# A helical minibinder against a bacterial four helix bundle protein

Target sequence: MTELELKERFKKFSIRIIKMVDSMPDTISGRAIGSQVVRSGTSPAANYRAACLGKSEKDFLNKLKMVEEELDETSHWLEVIMETGMLPENRVKPLYTECLELLKIIISSIVSTRKHLDCIK

Starting binder, 67 residues: MSALLRRFLREFLEDLALIAILAAHLRRHSGTDSARRSARYLRRTARHAVRLTIEFVRDYPEEAREQ

The two are predicted to dock like this:
Amino acid sequence: MTELELKERFKKFSIRIIKMVDSMPDTISGRAIGSQVVRSGTSPAANYRAACLGKSEKDFLNKLKMVEEELDETSHWLEVIMETGMLPENRVKPLYTECLELLKIIISSIVSTRKHLDCIK
Amino acid sequence: MSALLRRFLREFLEDLALIAILAAHLRRHSGTDSARRSARYLRRTARHAVRLTIEFVRDYPEEAREQ
Repeated sequence: MTELELKERFKKFSIRIIKMVDSMPDTISGRAIGSQVVRSGTSPAANYRAACLGKSEKDFLNKLKMVEEELDETSHWLEVIMETGMLPENRVKPLYTECLELLKIIISSIVSTRKHLDCIK
Repeated sequence: MSALLRRFLREFLEDLALIAILAAHLRRHSGTDSARRSARYLRRTARHAVRLTIEFVRDYPEEAREQ
């Protein structure tokens, strides 16, 4: 998967998160969780794009770790949304699956980048 | 009720709702990575609620004193 393809995949993920949040209940808890997941779920696209523009392999690694943290947080909110029943599970599960796949890709990239940095040292 | 006080109360109540949800999730999943994540986000939410309150009282003392 190329950097361009992954950037596009993160952008689509961000849009799906926004659409999900727009359909969440207009309650205190729905707004509270919605605010959290919209921030954590849309930041990966921006941070991955920034990682690709990075000045060094160390900067690239640091930005990937930010993306990992954001995807992990997003997966947590998606689990809570399903567990609380705020949205039907069939609505949320496909997005949760994509979140976990993106997380696996990022973890793989972090491992590869760390190995390269360790070889240089 | 002023718009500023209404906004503060809304944000504060949202923080309390998050804390309640995260505390329940933490207890249900005790001893797991999921519980650790809930604990982290609970602490972050509590810090935000404290900061929100301090900033409100500092910035709008007239409104806070009248409450």

## The site

The site is almost entirely helical. Binder helix 1 lies along a largely nonpolar strip formed by target I28, A32, I33, W77 and V80, with target R31 near one end and E83 at the other. Binder helix 2 faces target H76 and the acidic D72, E73 and E79.

All structures and outcomes here are computed rather than measured, and each change in binding reflects how a structure prediction model rates that variant's interface. Every variant is built on the parent sequence, the best design up to that point, and compared with it. Substitutions are always in the binder, and target residues are labelled as such.

## Around target E83, W77 and D72

R28M+S34D comes out far behind in the prediction. R28, on helix 1, forms a salt bridge with target E83 that methionine cannot make. S34, on helix 2, only grazes target H76 and E79, so aspartate would put a negative charge near an acid. The model cannot place this variant reliably, and either change could be responsible.

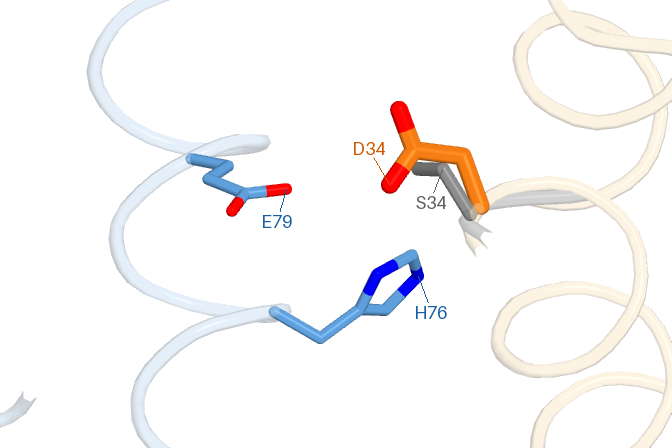
S34D near target H76 and E79, with the variant laid onto the earlier pose, the old side chain in gray, the new one in orange and target residues in blue. Here and below, any dashes link polar atoms that lie close in one sampled model; the discussion ignores those that don't recur across predictions.

With L18M+L22F, predicted binding also falls far behind. L18 sits among target A32, I33, Q36 and W77, and L22 rests on the same tryptophan. Both replacements are hydrophobic, yet no dependable pose emerges. A flexible methionine or a bulky ring may fit this surface less well than leucine.

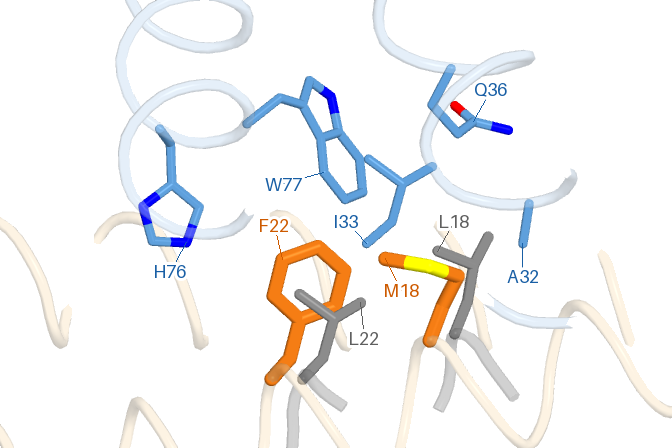
L18M+L22F with target A32, I33, Q36, H76 and W77.

H25F+R37A trails the parent sequence by a wide margin in the prediction. H25 lies against target V80. R37 forms salt bridges with target D72 and E79, hydrogen bonds to target S75 and the D72 backbone, and leans on target H76. Neither new residue keeps a steady contact, the binder shifts, and L13 leaves target I28. Losing the positive charge beside the acids is a plausible cause, though H25F may contribute.

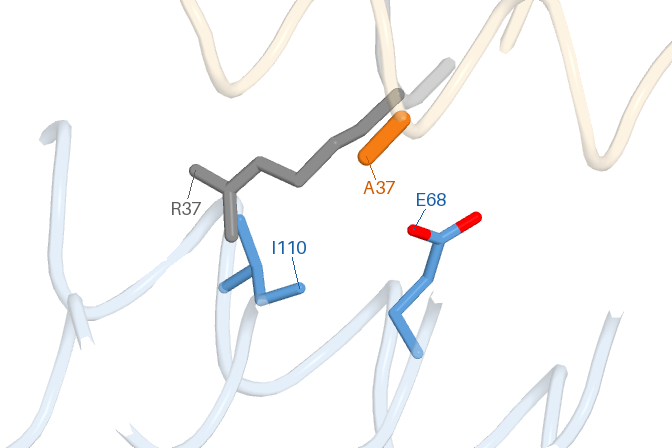
R37A with target E68 and I110, the old binder laid onto the new pose.

E14L+R37K comes out ahead in the prediction. E14 has a salt bridge to target R31 and touches target A32; leucine gives up the bridge and packs against both. K37 keeps the bridge to target D72 and the contact with H76, but loses arginine's other interactions. A17 also loses contact with target S29. Nonpolar packing at position 14 may be worth more than an exposed ion pair, although the two substitutions cannot be separated here. Both enter the parent sequence.

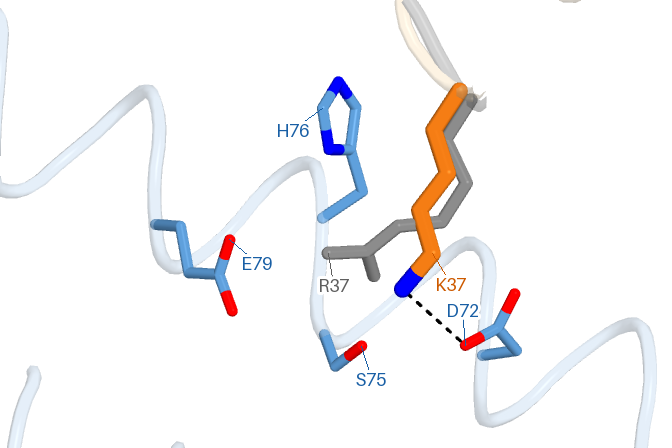
R37K with target D72, S75, H76 and E79.

## Target H76, V80 and E83

The prediction puts R28K+S38T far behind, with no trustworthy pose. R28 pairs with target E83, and S38 hydrogen bonds to target H76. Both changes are conservative, but lysine has less reach than arginine, and threonine adds a branch close to the helix backbone. Geometry may therefore matter as much as chemical class at one or both positions.

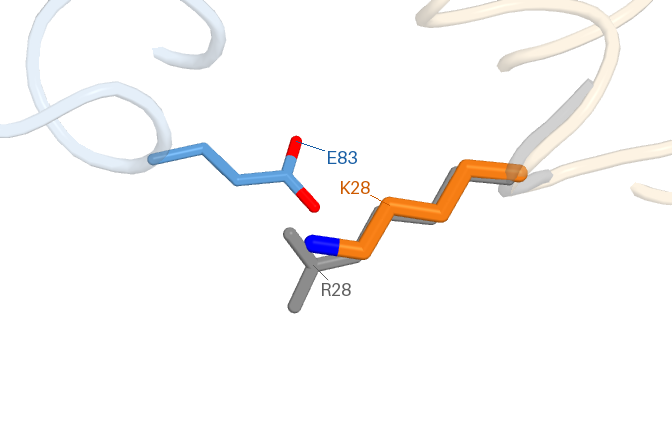
R28K beside target E83.

H25F+S38A likewise lands far behind in the prediction. In this parent sequence, H25 both touches target V80 and hydrogen bonds to target E83. Phenylalanine cannot make that bond, and alanine lacks the hydroxyl that S38 offers target H76. The pose becomes uncertain, perhaps because these polar links help align the helices.

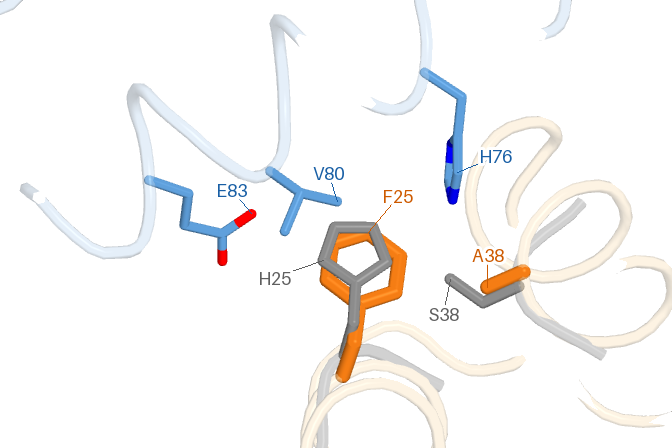
H25F+S38A with target H76, V80 and E83, the variant laid onto the earlier pose.

For L18M+H25N, the predicted result is again far behind. L18 now packs against target Q36 and W77. Asparagine at 25 can still hydrogen bond, but offers no ring to cover target V80. The model finds no settled placement. Both variants containing L18M fare badly, though each carries another change.

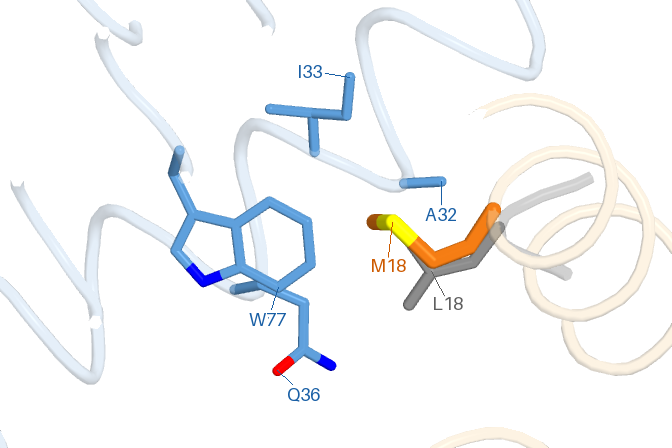
L18M with target A32, I33, Q36 and W77.

## Helix 1 from target I28 to W77

L13N+F56Y moves ahead of the parent sequence in the prediction. L13 packs against target I28, which the smaller, polar asparagine only brushes. Position 56, on helix 2, has no steady target contact with either ring. The contacts do not explain the gain, and neither substitution can be credited alone. Both are carried forward.

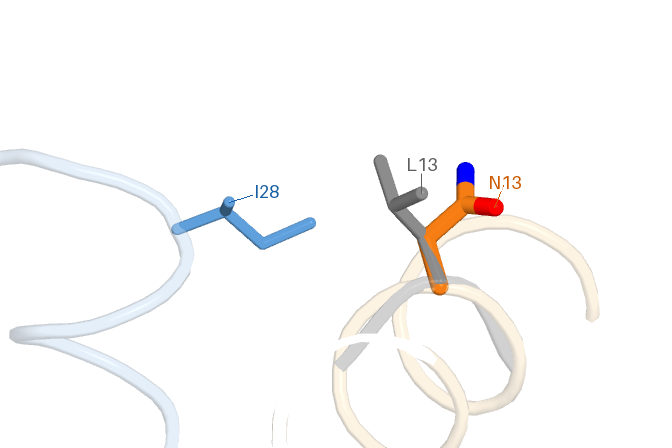
L13N beside target I28.

L5F+L14E comes out behind in the prediction. Position 5, early in helix 1, makes no steady target contact before or after. Glutamate at 14 restores the salt bridge to target R31 and still touches target A32, but loses leucine's packing against the arginine. This fits a preference for a nonpolar residue at 14, although an indirect effect of L5F remains possible.

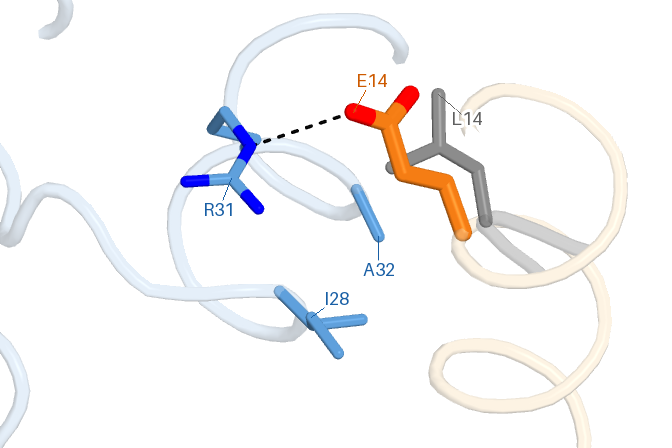
L14E with target I28, R31 and A32.

L18K+S34P drops far behind in the prediction and cannot be positioned with confidence. L18 lies against target I33, Q36 and W77, where lysine would bring a charge into largely nonpolar surroundings. S34 only skims target H76 and E79, but proline could disturb the backbone of helix 2.

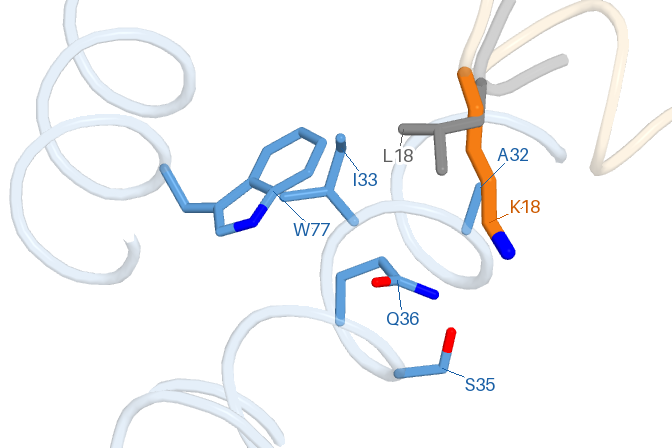
L18K with target A32, I33, S35, Q36 and W77.

Predicted binding for L14R+L18Y is far behind as well. Arginine at 14 would set a positive charge against target R31, where leucine packs without repulsion. Tyrosine at 18 may be too large for the space beside target I33, Q36 and W77. Without a reliable pose, both explanations are tentative.

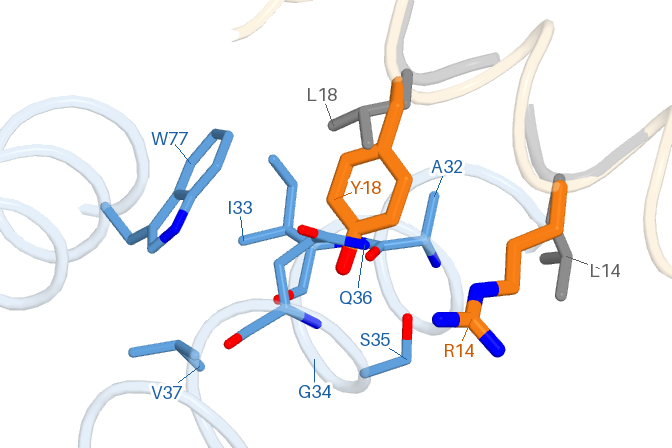
L14R+L18Y with target A32, I33, Q36, W77 and nearby residues, the variant laid onto the earlier pose.

## The target D72 to W77 face and the strip beside it

K37E+Y41M finishes far behind in the prediction, and its placement is unresolved. Glutamate turns the salt-bridge partner of target D72 into a like charge. Methionine removes the ring that Y41 spreads across target E73, H76 and W77. Repulsion and lost packing could both contribute.

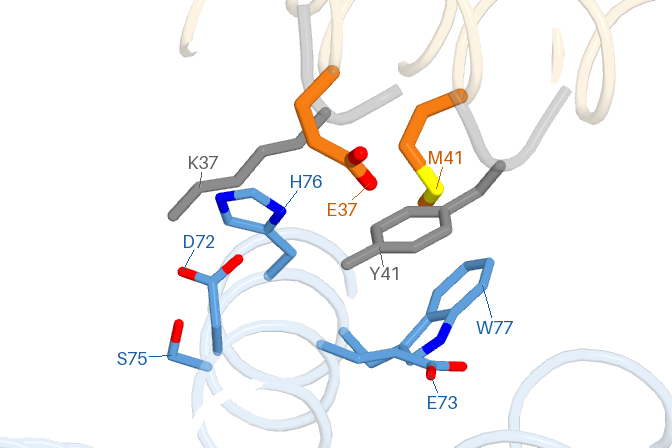
K37E+Y41M with target D72, E73, S75, H76 and W77.

L14E+K37R, which restores both starting residues, comes out far behind in the prediction. E14 bridges to target R31 but gives up leucine's packing on R31 and A32. R37 keeps the contacts with target D72 and H76 and regains the bridge to E79. The extra salt bridges evidently do not ensure a better predicted interface. The result supports L14 and K37 as a pair, without showing each one's share.

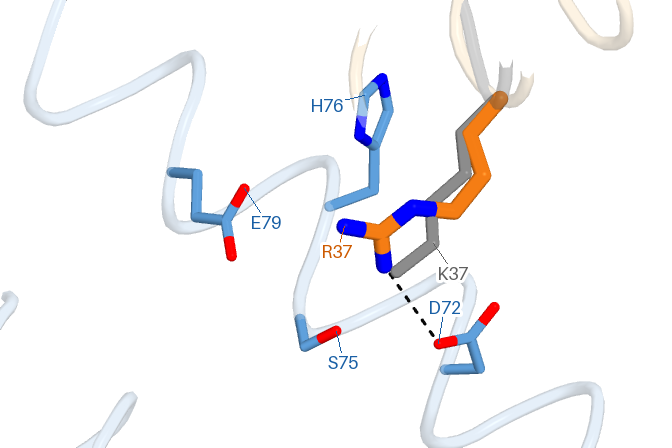
K37R with target D72, S75, H76 and E79.

The model ranks A17F+S38D far behind and offers no firm pose. A17 sits against target I28, where a phenyl ring may hold the helices apart. Aspartate replaces the serine that hydrogen bonds to target H76, and adds negative charge near an already acidic face.

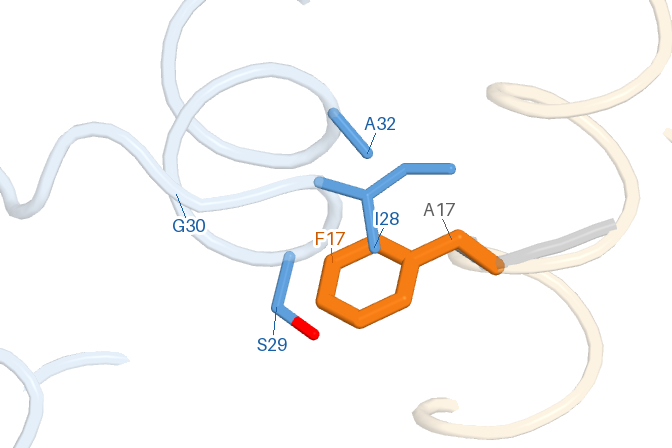
A17F with target I28, S29, G30 and A32, the variant laid onto the earlier pose.

L22N+R44A also falls well behind in the prediction, a large loss that leaves the pose in doubt. Polar asparagine is probably a poor substitute for leucine against target W77. Alanine cannot reproduce R44's hydrogen bond to target Q36 or its salt bridge with target E73, so both binder helices stand to lose a hold.

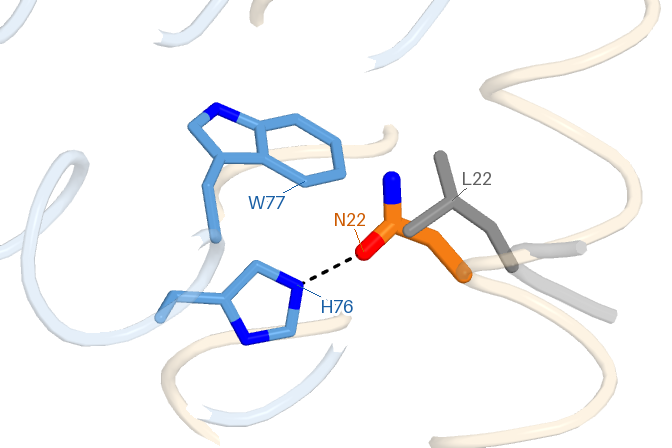
L22N with target H76 and W77.

## The helix 1 face and its helix 2 neighbours

N13E+A17E comes out far behind in the prediction. E13, like N13, only brushes target I28. E17 extends alanine's contact with target I28 to S29 and A32. The wider contact does not help, perhaps because it presses a carboxylate against a mostly nonpolar patch, though the charge added at 13 may also matter.

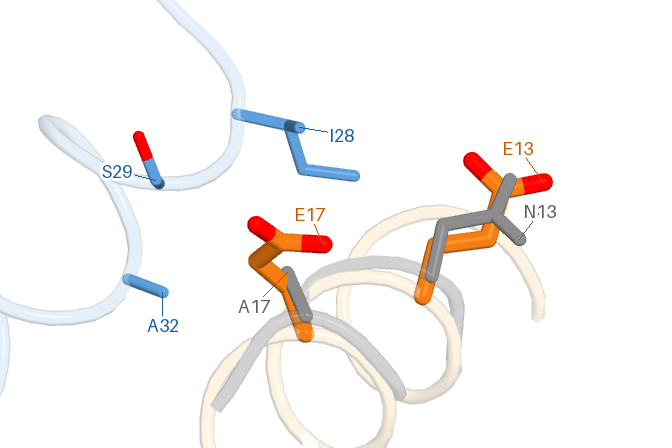
N13E+A17E with target I28, S29 and A32.

With H25V+H29N, the prediction is far behind and gives no credible pose. H25 rests on target V80, while H29 packs against target E83 and hydrogen bonds to it. Valine is shorter and less comfortable in a helix, and asparagine may not reach the acid as histidine does.

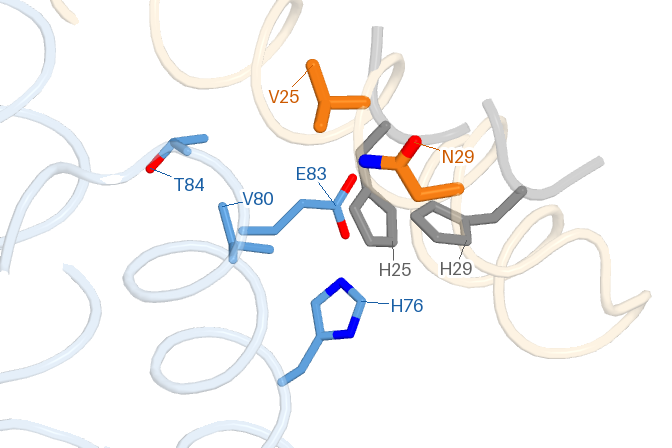
H25V+H29N with target H76, V80, E83 and T84, the variant laid onto the earlier pose.

I21P+R44Q ends up far behind in the prediction. I21 packs against target S29 and I33 from the middle of helix 1, which proline is likely to kink. Glutamine at 44 might still hydrogen bond to target Q36, but cannot form the salt bridge with target E73. The model does not settle on a placement.

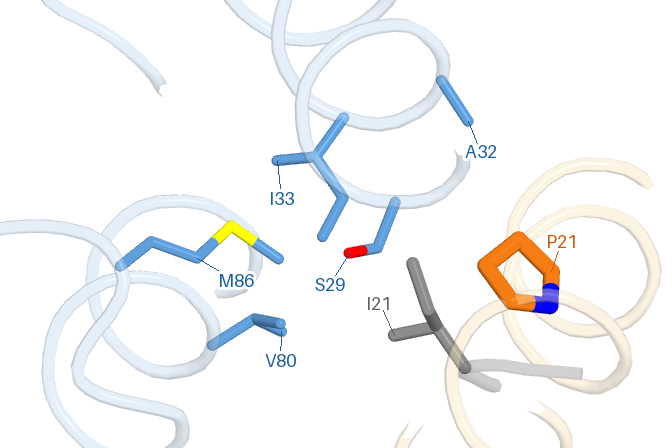
I21P with target S29, A32, I33, V80 and M86.

H25A+Y41R leaves predicted binding far behind, again without a dependable pose. Alanine offers target V80 much less surface than histidine. Arginine at 41 could in principle pair with target E73, but removes the aromatic ring lying against target H76 and W77.

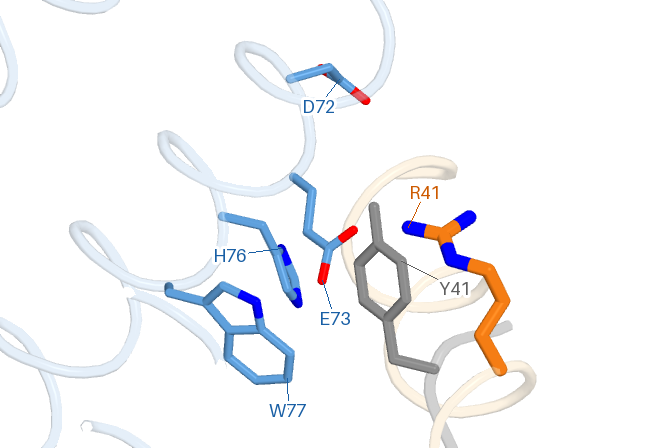
Y41R with target D72, E73, H76 and W77, the variant laid onto the earlier pose.

## What the target wants

The best design carries L13N+E14L+R37K+F56Y. It comes out ahead of the starting binder in the prediction, and its interface is modelled with confidence.

Final sequence: MSALLRRFLREFNLDLALIAILAAHLRRHSGTDSARKSARYLRRTARHAVRLTIEYVRDYPEEAREQ

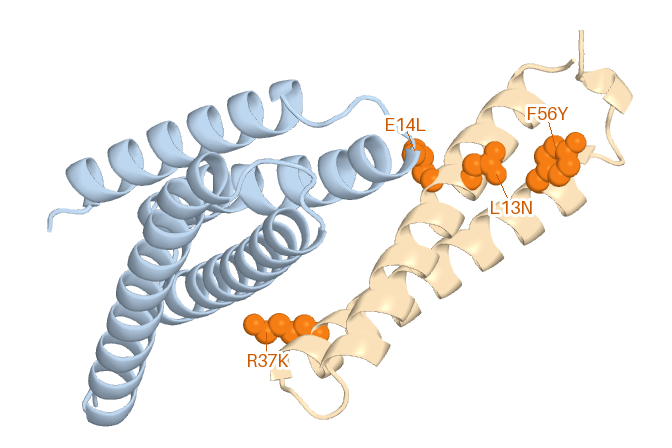
The final complex, with the target in pale blue, the binder in pale orange and the side chains that differ from the start as orange spheres.

Every variant changes a pair of residues, so preferences at single positions are inferences. On helix 1, the predictions favor a nonpolar face of closely fitted side chains: L14 on target R31 and A32, a small A17 on target I28, L18 on target I33, Q36 and W77, I21 on target S29 and I33, and L22 on target W77. Further along, they favor keeping H25 over target V80, with R28 and H29 engaging target E83. Position 13 tolerates asparagine, at least alongside Y56.

On helix 2, the predictions favor positive charges facing the acids, with K37 at target D72 and R44 at target E73 and Q36. Between them, S38 supplies a small hydroxyl for target H76, and Y41 an aromatic ring across target E73, H76 and W77.

They disfavor charged residues on the nonpolar strip, bulky rings at 17, 18 or 22, acids facing the target's acidic side, and proline in either helix. Even conservative substitutions at contact positions often accompany large predicted losses, and an added salt bridge is no reason to give up good packing.